The target was an ACT domain-containing protein from Acuticoccus sediminis.

Target sequence: MNIIRFLSQDPTDDVMKVLGCLRRMNFALHDLTVTPGGGGRFRVRLEYEPDGILSADTFVARVATFHGIESVAASVVGSEEATLVAAPACGMAATARGAARGG

Starting nanobody, numbered sequentially along the chain: QVQLVETGGGLVQAGGSLRLSCVASGGTLDNYNVGWFRQAPGKERDFVAGIGADDGSTYYQDSVKGRFTISRDNAKNTVYLQMNSLKPEDTAVYYCKARKPSPSLFIRGPPVWGRGTLVTVSS

Predicted starting complex, target first:
């Protein structure tokens, strides 16, 4: 089970984009929550399950490129630490090394 | 239901090349994510390369980047793995895996595996 978190000023639009991406990648949604986060932002959290061919890192990297989505963090169930995904400055978003986990 | 058959395995010398084919029957692969996996003797089955249905994006294990290329030919209902600069450590049974797209965000269909094709790379 994988978790992605991010901040959004327009969660209706941003959640729709993220769910569209999830569906196109054939990943399964397990839970979605949106809570106020202050400063005009909302905290968004998804629990999802990858399809075992495309990696969760691919999904996380794509979400991090969406306009208006901020502070993307990813974690795996049973992990207490979230991995912060660096926002692209002048290059590509950070990606995981050695995609050795197969489904 | 889609069925997958891998072909193109065999014996090749180090530095050589092989092209594996994953041919589908009983349905089309158009909307499937497809991946290649390999299992060396005494090892777990490991991801090698994948190709997405949505935008055709490709993904590779670090050890094969620059040497292997995954591609899709929907007209032939086939996914290929071009393996160049082969090394003895590439010796394994290679499996094709695909997963049927689900109409629901909440449910994924089961994966389909091919039976595998043996690749042996000799020194």
């Amino acid at each position: 089970m994988n978790i992605i978190r991010f901040l959004s000023q327009d969660p209706t639009d941003d959640v729709m984009k993220v769910l569209g991406c999830l569906r196109r990648m054939n990943f399964a949604l397990h839970d979605l929550t949106v809570t106020p986060g202050g400063g005009g932002r909302f905290r968004v959290r998804l629990e999802y399950e990858p399809d075992g061919i495309l990696s969760a890192d691919t999904f996380v990297a794509r979400v991090a490129t969406f306009h208006g989505i901020e502070s993307v963090a990813a974690s795996v169930v049973g992990s207490e630490e979230a991995t912060l995904v660096a926002a692209p400055a002048c290059g590509m978003a950070a990606t995981a090394r050695g995609a050795a986990r197969g489904g | 239901q889609v069925q997958l058959v891998e072909t193109g395995g065999g014996l090749v010398q180090a530095g050589g090349s092989l092209r594996l084919s994953c041919v589908a029957s009983g349905g089309t692969l158009d909307n499937y994510n497809v991946g290649w996996f390999r299992q060396a003797p005494g090892k777990e089955r490991d991801f090698v390369a994948g190709i997405g249905a949505d935008d055709g994006s490709t993904y590779y294990q670090d050890s094969v980047k620059g040497r292997f290329t995954i591609s899709r030919d929907n007209a032939k209902n086939t996914v290929y793995l071009q393996m160049n600069s082969l090394k003895p450590e590439d010796t394994a049974v290679y499996y094709c895996k695909a997963r049927k797209p689900s109409p629901s965000l909440f449910i994924r269909g089961p994966p389909v595996w091919g039976r595998g094709t043996l690749v042996t790379v000799s020194s």

Every structure and outcome here came from a computer prediction, and none was measured in an experiment.

## Variant 1: positions 35 and 99

The first variant combined p.Gly35Arg in CDR1 with p.Arg99Tyr in CDR3, and ranked far worse than the starting design. The binder's Gly35 had grazed target Ile53, while its Arg99 had rested against target Asp51 and hydrogen-bonded to that residue's backbone. Afterward, the model could not place the binder reliably. Crowding at position 35 or the loss of a positive charge beside the target's aspartate could be responsible. The starting design remained the running best.

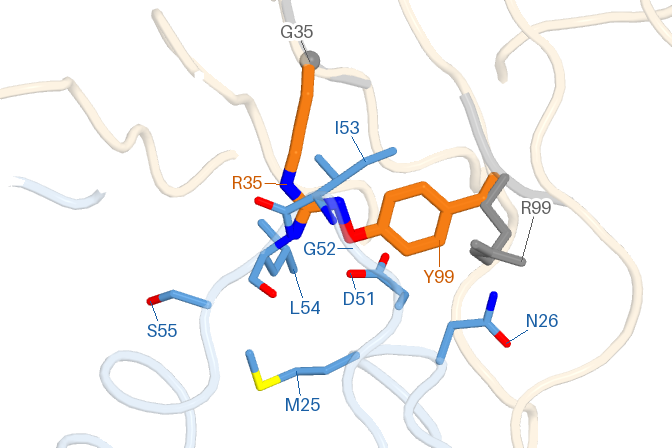
The swaps p.Gly35Arg and p.Arg99Tyr laid onto the earlier pose near target Asp51 and Ile53, with old side chains gray, new ones orange and target residues blue. Throughout, dashed lines are the polar contacts of just the one model drawn; the text follows the consensus of the predictions, so the two can differ.

## Variant 2: positions 54 and 101

Pairing p.Asp54Pro in CDR2 with p.Pro101Lys in CDR3 left the ranking about the same. Proline gave up the aspartate's packing and salt bridge with target Arg24, while lysine settled against target Asn26, which the old residue had only brushed. Binder Arg108 gained a hydrogen bond to the Asn26 backbone but stopped packing against target Glu49. Gains and losses may have cancelled, and neither swap was kept.

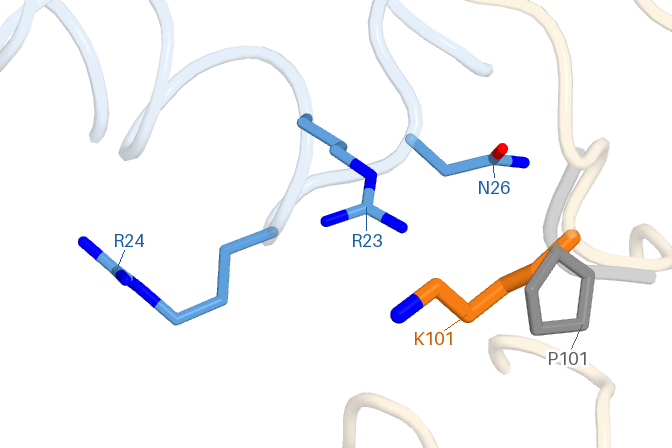
The swap p.Pro101Lys beside target Arg23, Arg24 and Asn26.

## Variant 3: positions 102 and 105

Two CDR3 swaps, p.Ser102Gly and p.Leu105Ile, were together predicted to improve binding. The binder's backbone at 102 already hydrogen-bonded to target Asn26, and with glycine it also reached target Arg23, as did the backbone of binder Ser104. Ile105 preserved leucine's contacts with target Leu22, Arg23 and Leu29, including a backbone-to-backbone hydrogen bond with Leu29, and added Leu19.

Glycine's flexibility may have let the loop settle, and isoleucine's branching may have suited the leucine-rich patch. Their contributions could not be separated, and both entered the running best.

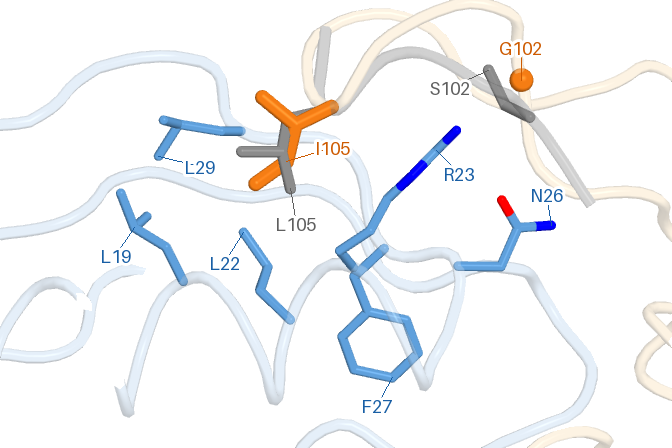
The swaps p.Ser102Gly and p.Leu105Ile with target Leu19, Leu22, Arg23, Asn26 and Leu29.

## Variant 4: positions 104 and 108

With p.Ser104Gly and p.Arg108Glu in CDR3, the nanobody was far less likely to bind, by the model. Binder Ser104 had made a backbone hydrogen bond to target Arg23. Binder Arg108 had lain across target Ala28, Glu49 and Asp51, forming a salt bridge with Glu49 and a hydrogen bond to the Pro50 backbone. No dependable pose remained. Repulsion between the new glutamate and this acidic patch is a plausible cause, though glycine may also have loosened the loop. Both swaps were dropped.

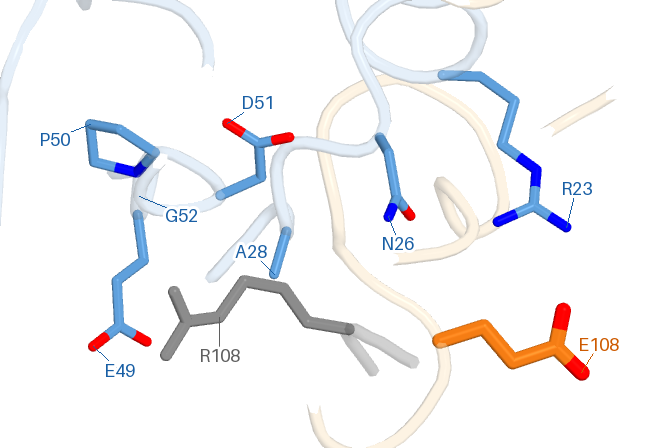
The swap p.Arg108Glu laid onto the earlier pose near target Ala28, Glu49, Pro50 and Asp51.

## Variant 5: position 54

On its own, p.Asp54Ser made no appreciable difference to predicted binding. The binder's aspartate had packed against target Arg24 and paired with its charge, whereas serine hydrogen-bonded to its backbone. One polar interaction apparently stood in for another, and the running best kept Asp54.

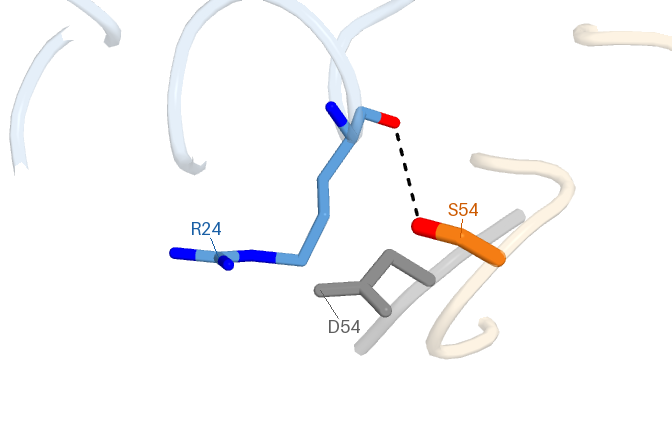
The swap p.Asp54Ser next to target Arg24.

## Variant 6: positions 52 and 53

The neighbouring CDR2 swaps p.Gly52Asp and p.Ala53Leu ranked worse than the running best. Binder Gly52 had made glancing contact with target Leu54, and binder Ala53 had no consistent partner. The variant's placement was too uncertain for new contacts to explain the result. A carboxylate may have been a poor neighbour for the target's nonpolar leucine, or extra bulk at 53 may have disturbed the loop. Neither swap was retained.

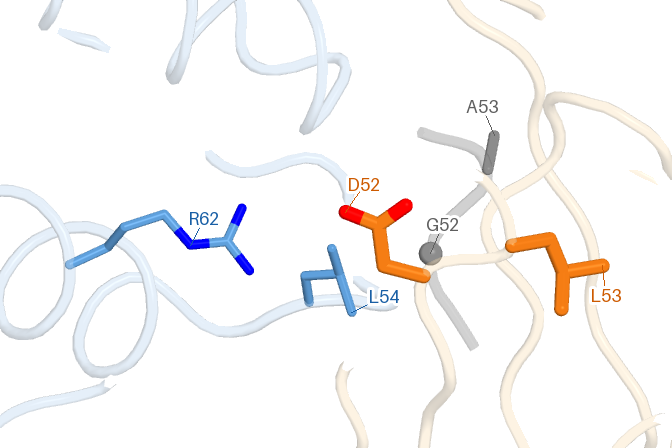
The swaps p.Gly52Asp and p.Ala53Leu with target Leu54 and Arg62.

## Variant 7: positions 52 and 111

Combining p.Gly52Leu in CDR2 with p.Pro111Ile in CDR3 made the nanobody more likely to bind, by the model. Binder Leu52 now packed against target Leu54, as did the framework's Phe47. Ile111 only skimmed target Asp51, where proline had made no lasting contact.

Elsewhere, binder Lys97 gained a hydrogen bond to the backbone of target Gly52, and binder Arg99 a salt bridge with target Asp51. Binder Asn33 lost its hydrogen bonds to target Met25 and Asp51 and its packing with Leu54. Better hydrophobic cover for Leu54 is an appealing explanation, although neither swap was tested alone. The pair joined the running best.

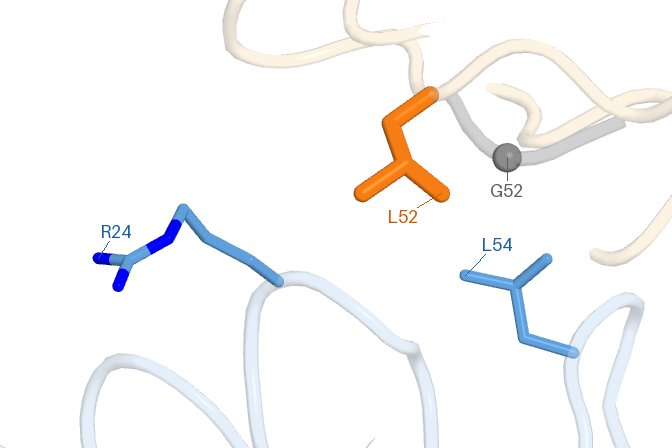
The swap p.Gly52Leu with target Arg24 and Leu54.

## Variant 8: position 105

The single swap p.Ile105Val was predicted to impair binding. Valine held on to the backbone hydrogen bond and packing with target Leu29, but no longer reached target Leu19, Leu22 or Arg23. It branches like isoleucine and is just one carbon smaller, which suggests that this CDR3 position needed enough length to reach the target's helix. Ile105 stayed.

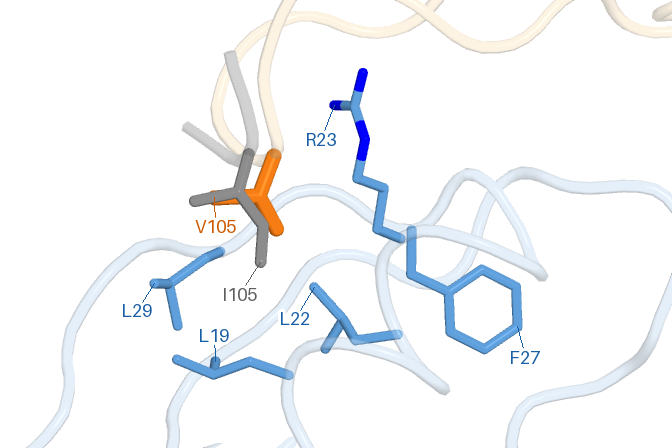
The swap p.Ile105Val among target Leu19, Leu22, Arg23 and Leu29.

## Variant 9: positions 97 and 108

A variant carrying p.Lys97Leu and p.Arg108Asp in CDR3 ranked far worse. Binder Lys97 had hydrogen-bonded to the backbone of target Gly52 and leaned on target Ile53, while binder Arg108 had formed salt bridges with target Glu49 and Asp51. The model found no convincing arrangement without them. As in variant 4, an acid at 108 would have faced an acidic surface, but losing lysine's hydrogen bond could also have mattered. The running best was unchanged.

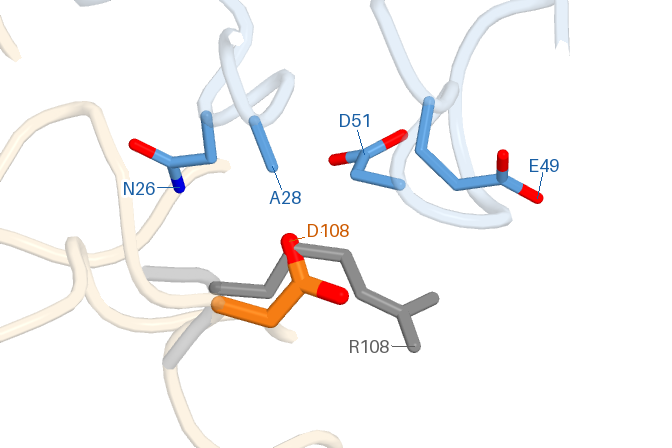
The swap p.Arg108Asp with target Ala28, Glu49 and Asp51.

## Variant 10: positions 34 and 111

Predicted binding held about level with p.Val34Ala in CDR1 and p.Ile111Leu in CDR3. Binder residue 34 merely brushed target Ile53 either way. Leu111 kept a faint contact with target Asp51 and added another with Ile53, while binder Arg99 stopped packing against Ile53. Both swapped positions seemed peripheral, which would explain their tolerance. Neither change was carried forward.

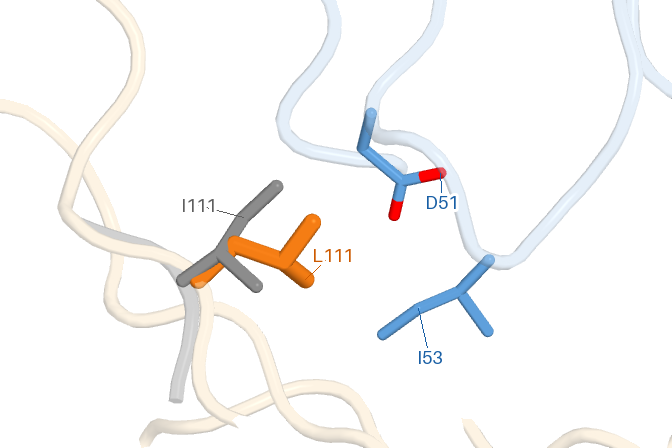
The swap p.Ile111Leu near target Asp51 and Ile53.

## Variant 11: position 104

Introducing p.Ser104Leu alone left the nanobody less likely to bind, by the model. The backbone hydrogen bond to target Arg23 disappeared, and leucine made only marginal contact in return. Binder Arg99 also lost its salt bridge with target Asp51, and binder Arg108 its packing against target Ala28 and Asp51.

New contacts, including a salt bridge from binder Asp55 to target Arg24, evidently did not compensate. A bulky nonpolar side chain with little to bury against may have shifted CDR3. The running best kept serine.

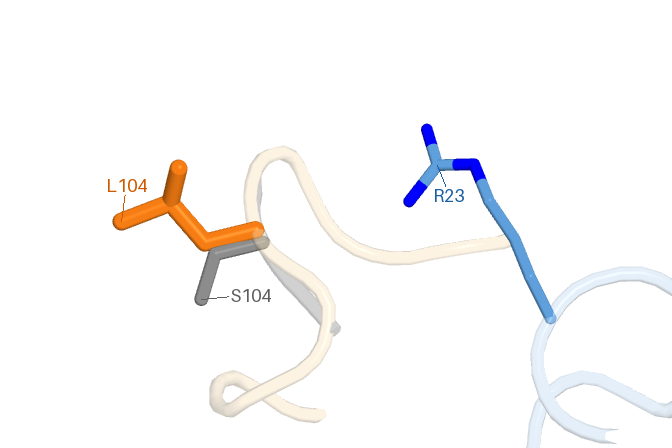
The swap p.Ser104Leu beside target Arg23.

## Variant 12: positions 101 and 104

The CDR3 pair p.Pro101Ile and p.Ser104Asp ranked better and became part of the running best. The direct contacts did little to explain why: binder residue 101 still packed against target Asn26, and the backbone of 104 still bonded to target Arg23.

Farther away, binder Asn33 recovered its hydrogen bonds to target Asp51 and the Met25 backbone, while giving up contacts with target Arg24 and Ile53. Framework Phe37 gained packing against Ile53. Removing proline may have relaxed the loop, and aspartate may have complemented the nearby arginine, although no salt bridge appeared between them.

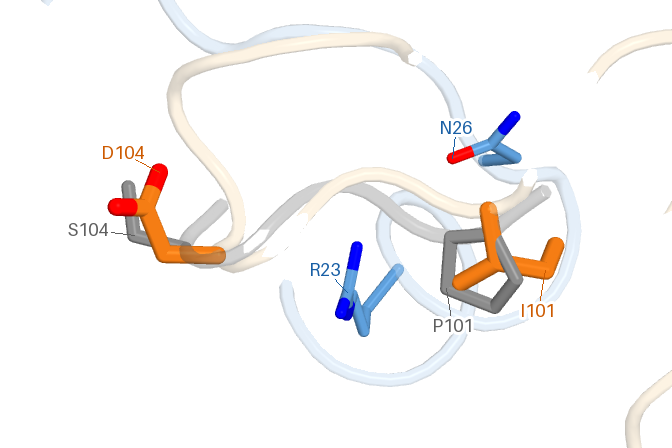
The swaps p.Pro101Ile and p.Ser104Asp with target Arg23 and Asn26.

## Variant 13: positions 33 and 97

Together, p.Asn33Arg in CDR1 and p.Lys97Arg in CDR3 were predicted to impair binding severely. Binder Asn33 had linked the target's Met25 backbone and Asp51 through hydrogen bonds, and binder Lys97 had fitted against target Gly52 and Ile53. With two arginines, no trustworthy pose emerged. Their large guanidinium groups may not have fitted, however attractive positive charge might seem near Asp51. Both were discarded.

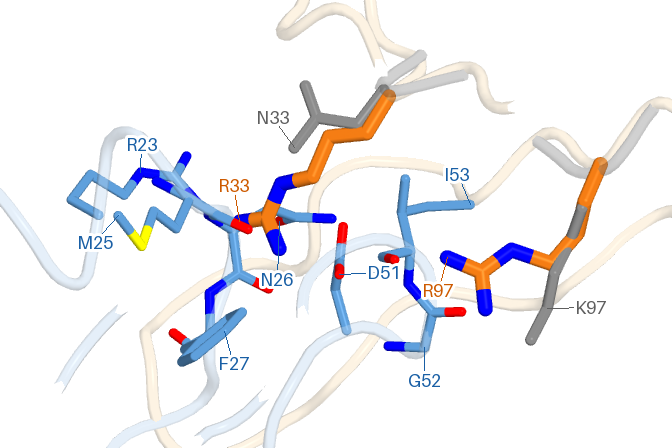
The swaps p.Asn33Arg and p.Lys97Arg laid onto the earlier pose near target Met25, Asp51, Gly52 and Ile53.

## Variant 14: positions 54 and 102

The combination of p.Asp54Ser and p.Gly102Thr ranked worse. Binder Ser54 traded packing against target Arg24 for a hydrogen bond to its backbone. Binder Thr102 kept the backbone bond to target Arg23 but lost the one to Asn26. Along CDR3, Asp104 lost its bond to target Arg23, and Ile105 came away from target Leu19 and Leu22. Since serine had been neutral in variant 5, the likelier cause was that branched threonine distorted the loop. The pair was not adopted.

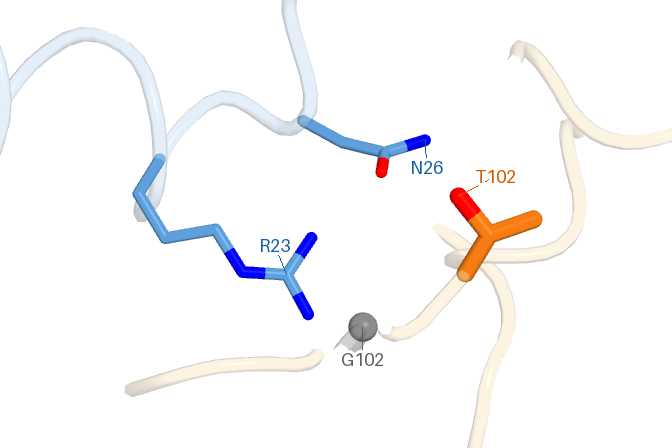
The swap p.Gly102Thr with target Arg23 and Asn26.

## Variant 15: positions 33 and 50

By the model, p.Asn33Ser in CDR1 with p.Gly50Ser in CDR2 made binding much less likely. Binder Asn33 had hydrogen-bonded to target Met25 and Asp51, whereas binder Gly50 had no stable target contact. The variant could not be positioned with confidence. Serine may have been too short to span asparagine's partners, or a side chain at 50 may have crowded the nanobody itself. The running best stood.

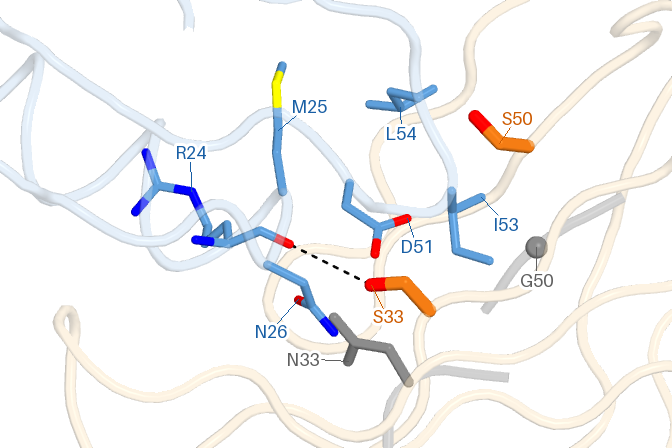
The swaps p.Asn33Ser and p.Gly50Ser laid onto the earlier pose near target Met25, Asp51, Ile53 and Leu54.

## Variant 16: positions 33 and 102

Next came p.Asn33Phe with p.Gly102Glu, which ranked far worse. The predicted complex was too uncertain to interpret. Phenylalanine's side chain could not have replaced the hydrogen bonds from binder Asn33 to target Met25 and Asp51, and glutamate may have hindered the backbone shape that let binder Gly102 reach target Arg23 and Asn26. Either could account for the drop, and neither was kept.

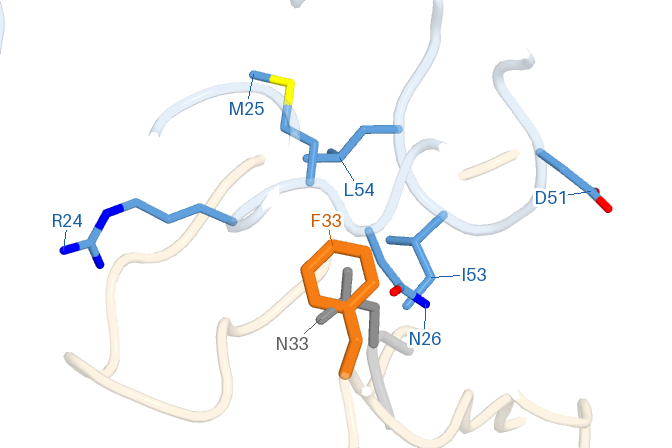
The swap p.Asn33Phe with target Met25, Asn26, Asp51 and Ile53.

## Variant 17: position 54

Applied alone to the current running best, p.Asp54Ser was predicted to improve binding. Binder Ser54 preserved the packing against target Arg24 and added a hydrogen bond to its backbone. In variant 5, the same swap had cost both packing and a salt bridge. Here the aspartate had no salt bridge to lose, which probably explains the different outcome. Serine was carried forward.

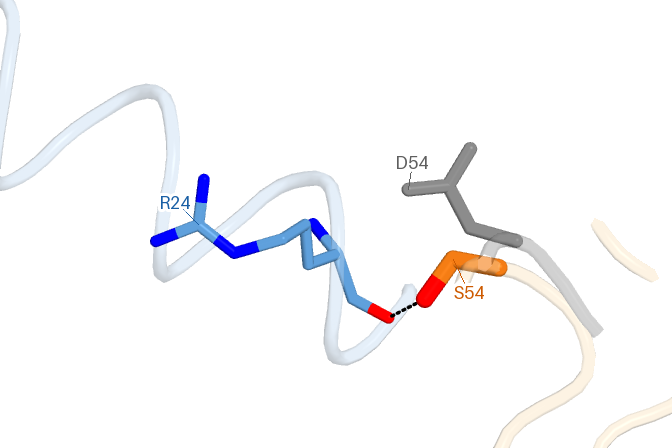
The swap p.Asp54Ser alongside target Arg24.

## What this target wants

Variant 17 was the best design overall, ranking far better than the start with a confidently predicted interface. It carried p.Gly52Leu, p.Asp54Ser, p.Pro101Ile, p.Ser102Gly, p.Ser104Asp, p.Leu105Ile and p.Pro111Ile.

Final sequence: QVQLVETGGGLVQAGGSLRLSCVASGGTLDNYNVGWFRQAPGKERDFVAGILASDGSTYYQDSVKGRFTISRDNAKNTVYLQMNSLKPEDTAVYYCKARKIGPDIFIRGPIVWGRGTLVTVSS

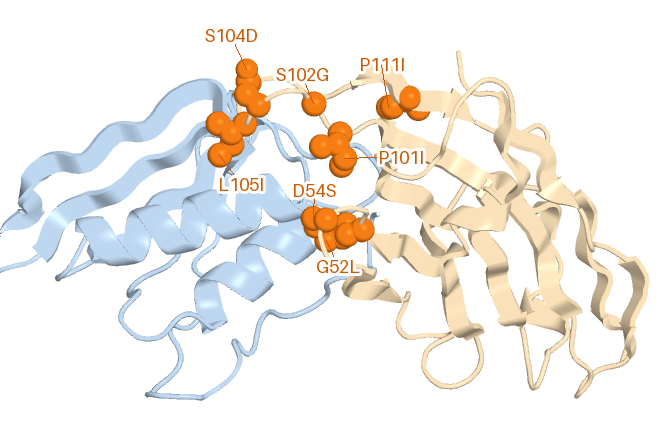
The whole final complex, with the target pale blue, the binder pale orange and side chains that differ from the start as orange spheres.

The predictions favored a CDR3 that fitted closely against the target's helix. That meant isoleucine at binder position 105, long enough to reach target Leu19 and Leu22 as well as Leu29, with glycine at 102 and a small polar or acidic residue at 104 supporting backbone hydrogen bonds around target Arg23 and Asn26.

Along the target's stretch from Glu49 to Gly52, they favored the binder's basic Lys97, Arg99 and Arg108, together with the hydrogen-bonding Asn33. These were only ever replaced in paired swaps, so their individual importance remains an inference. Target Ile53 and Leu54 were best served by nonpolar partners, including the binder's Phe37, Phe47 and Leu52, while serine at binder position 54 suited target Arg24 in the final setting.

The clearest things to avoid, by the model, were shortening residue 105 to valine and putting leucine at 104. The paired swaps also argued against acids at 108 or 52, larger residues at 102, and replacing Asn33 or the basic residues that face the target's acidic patch.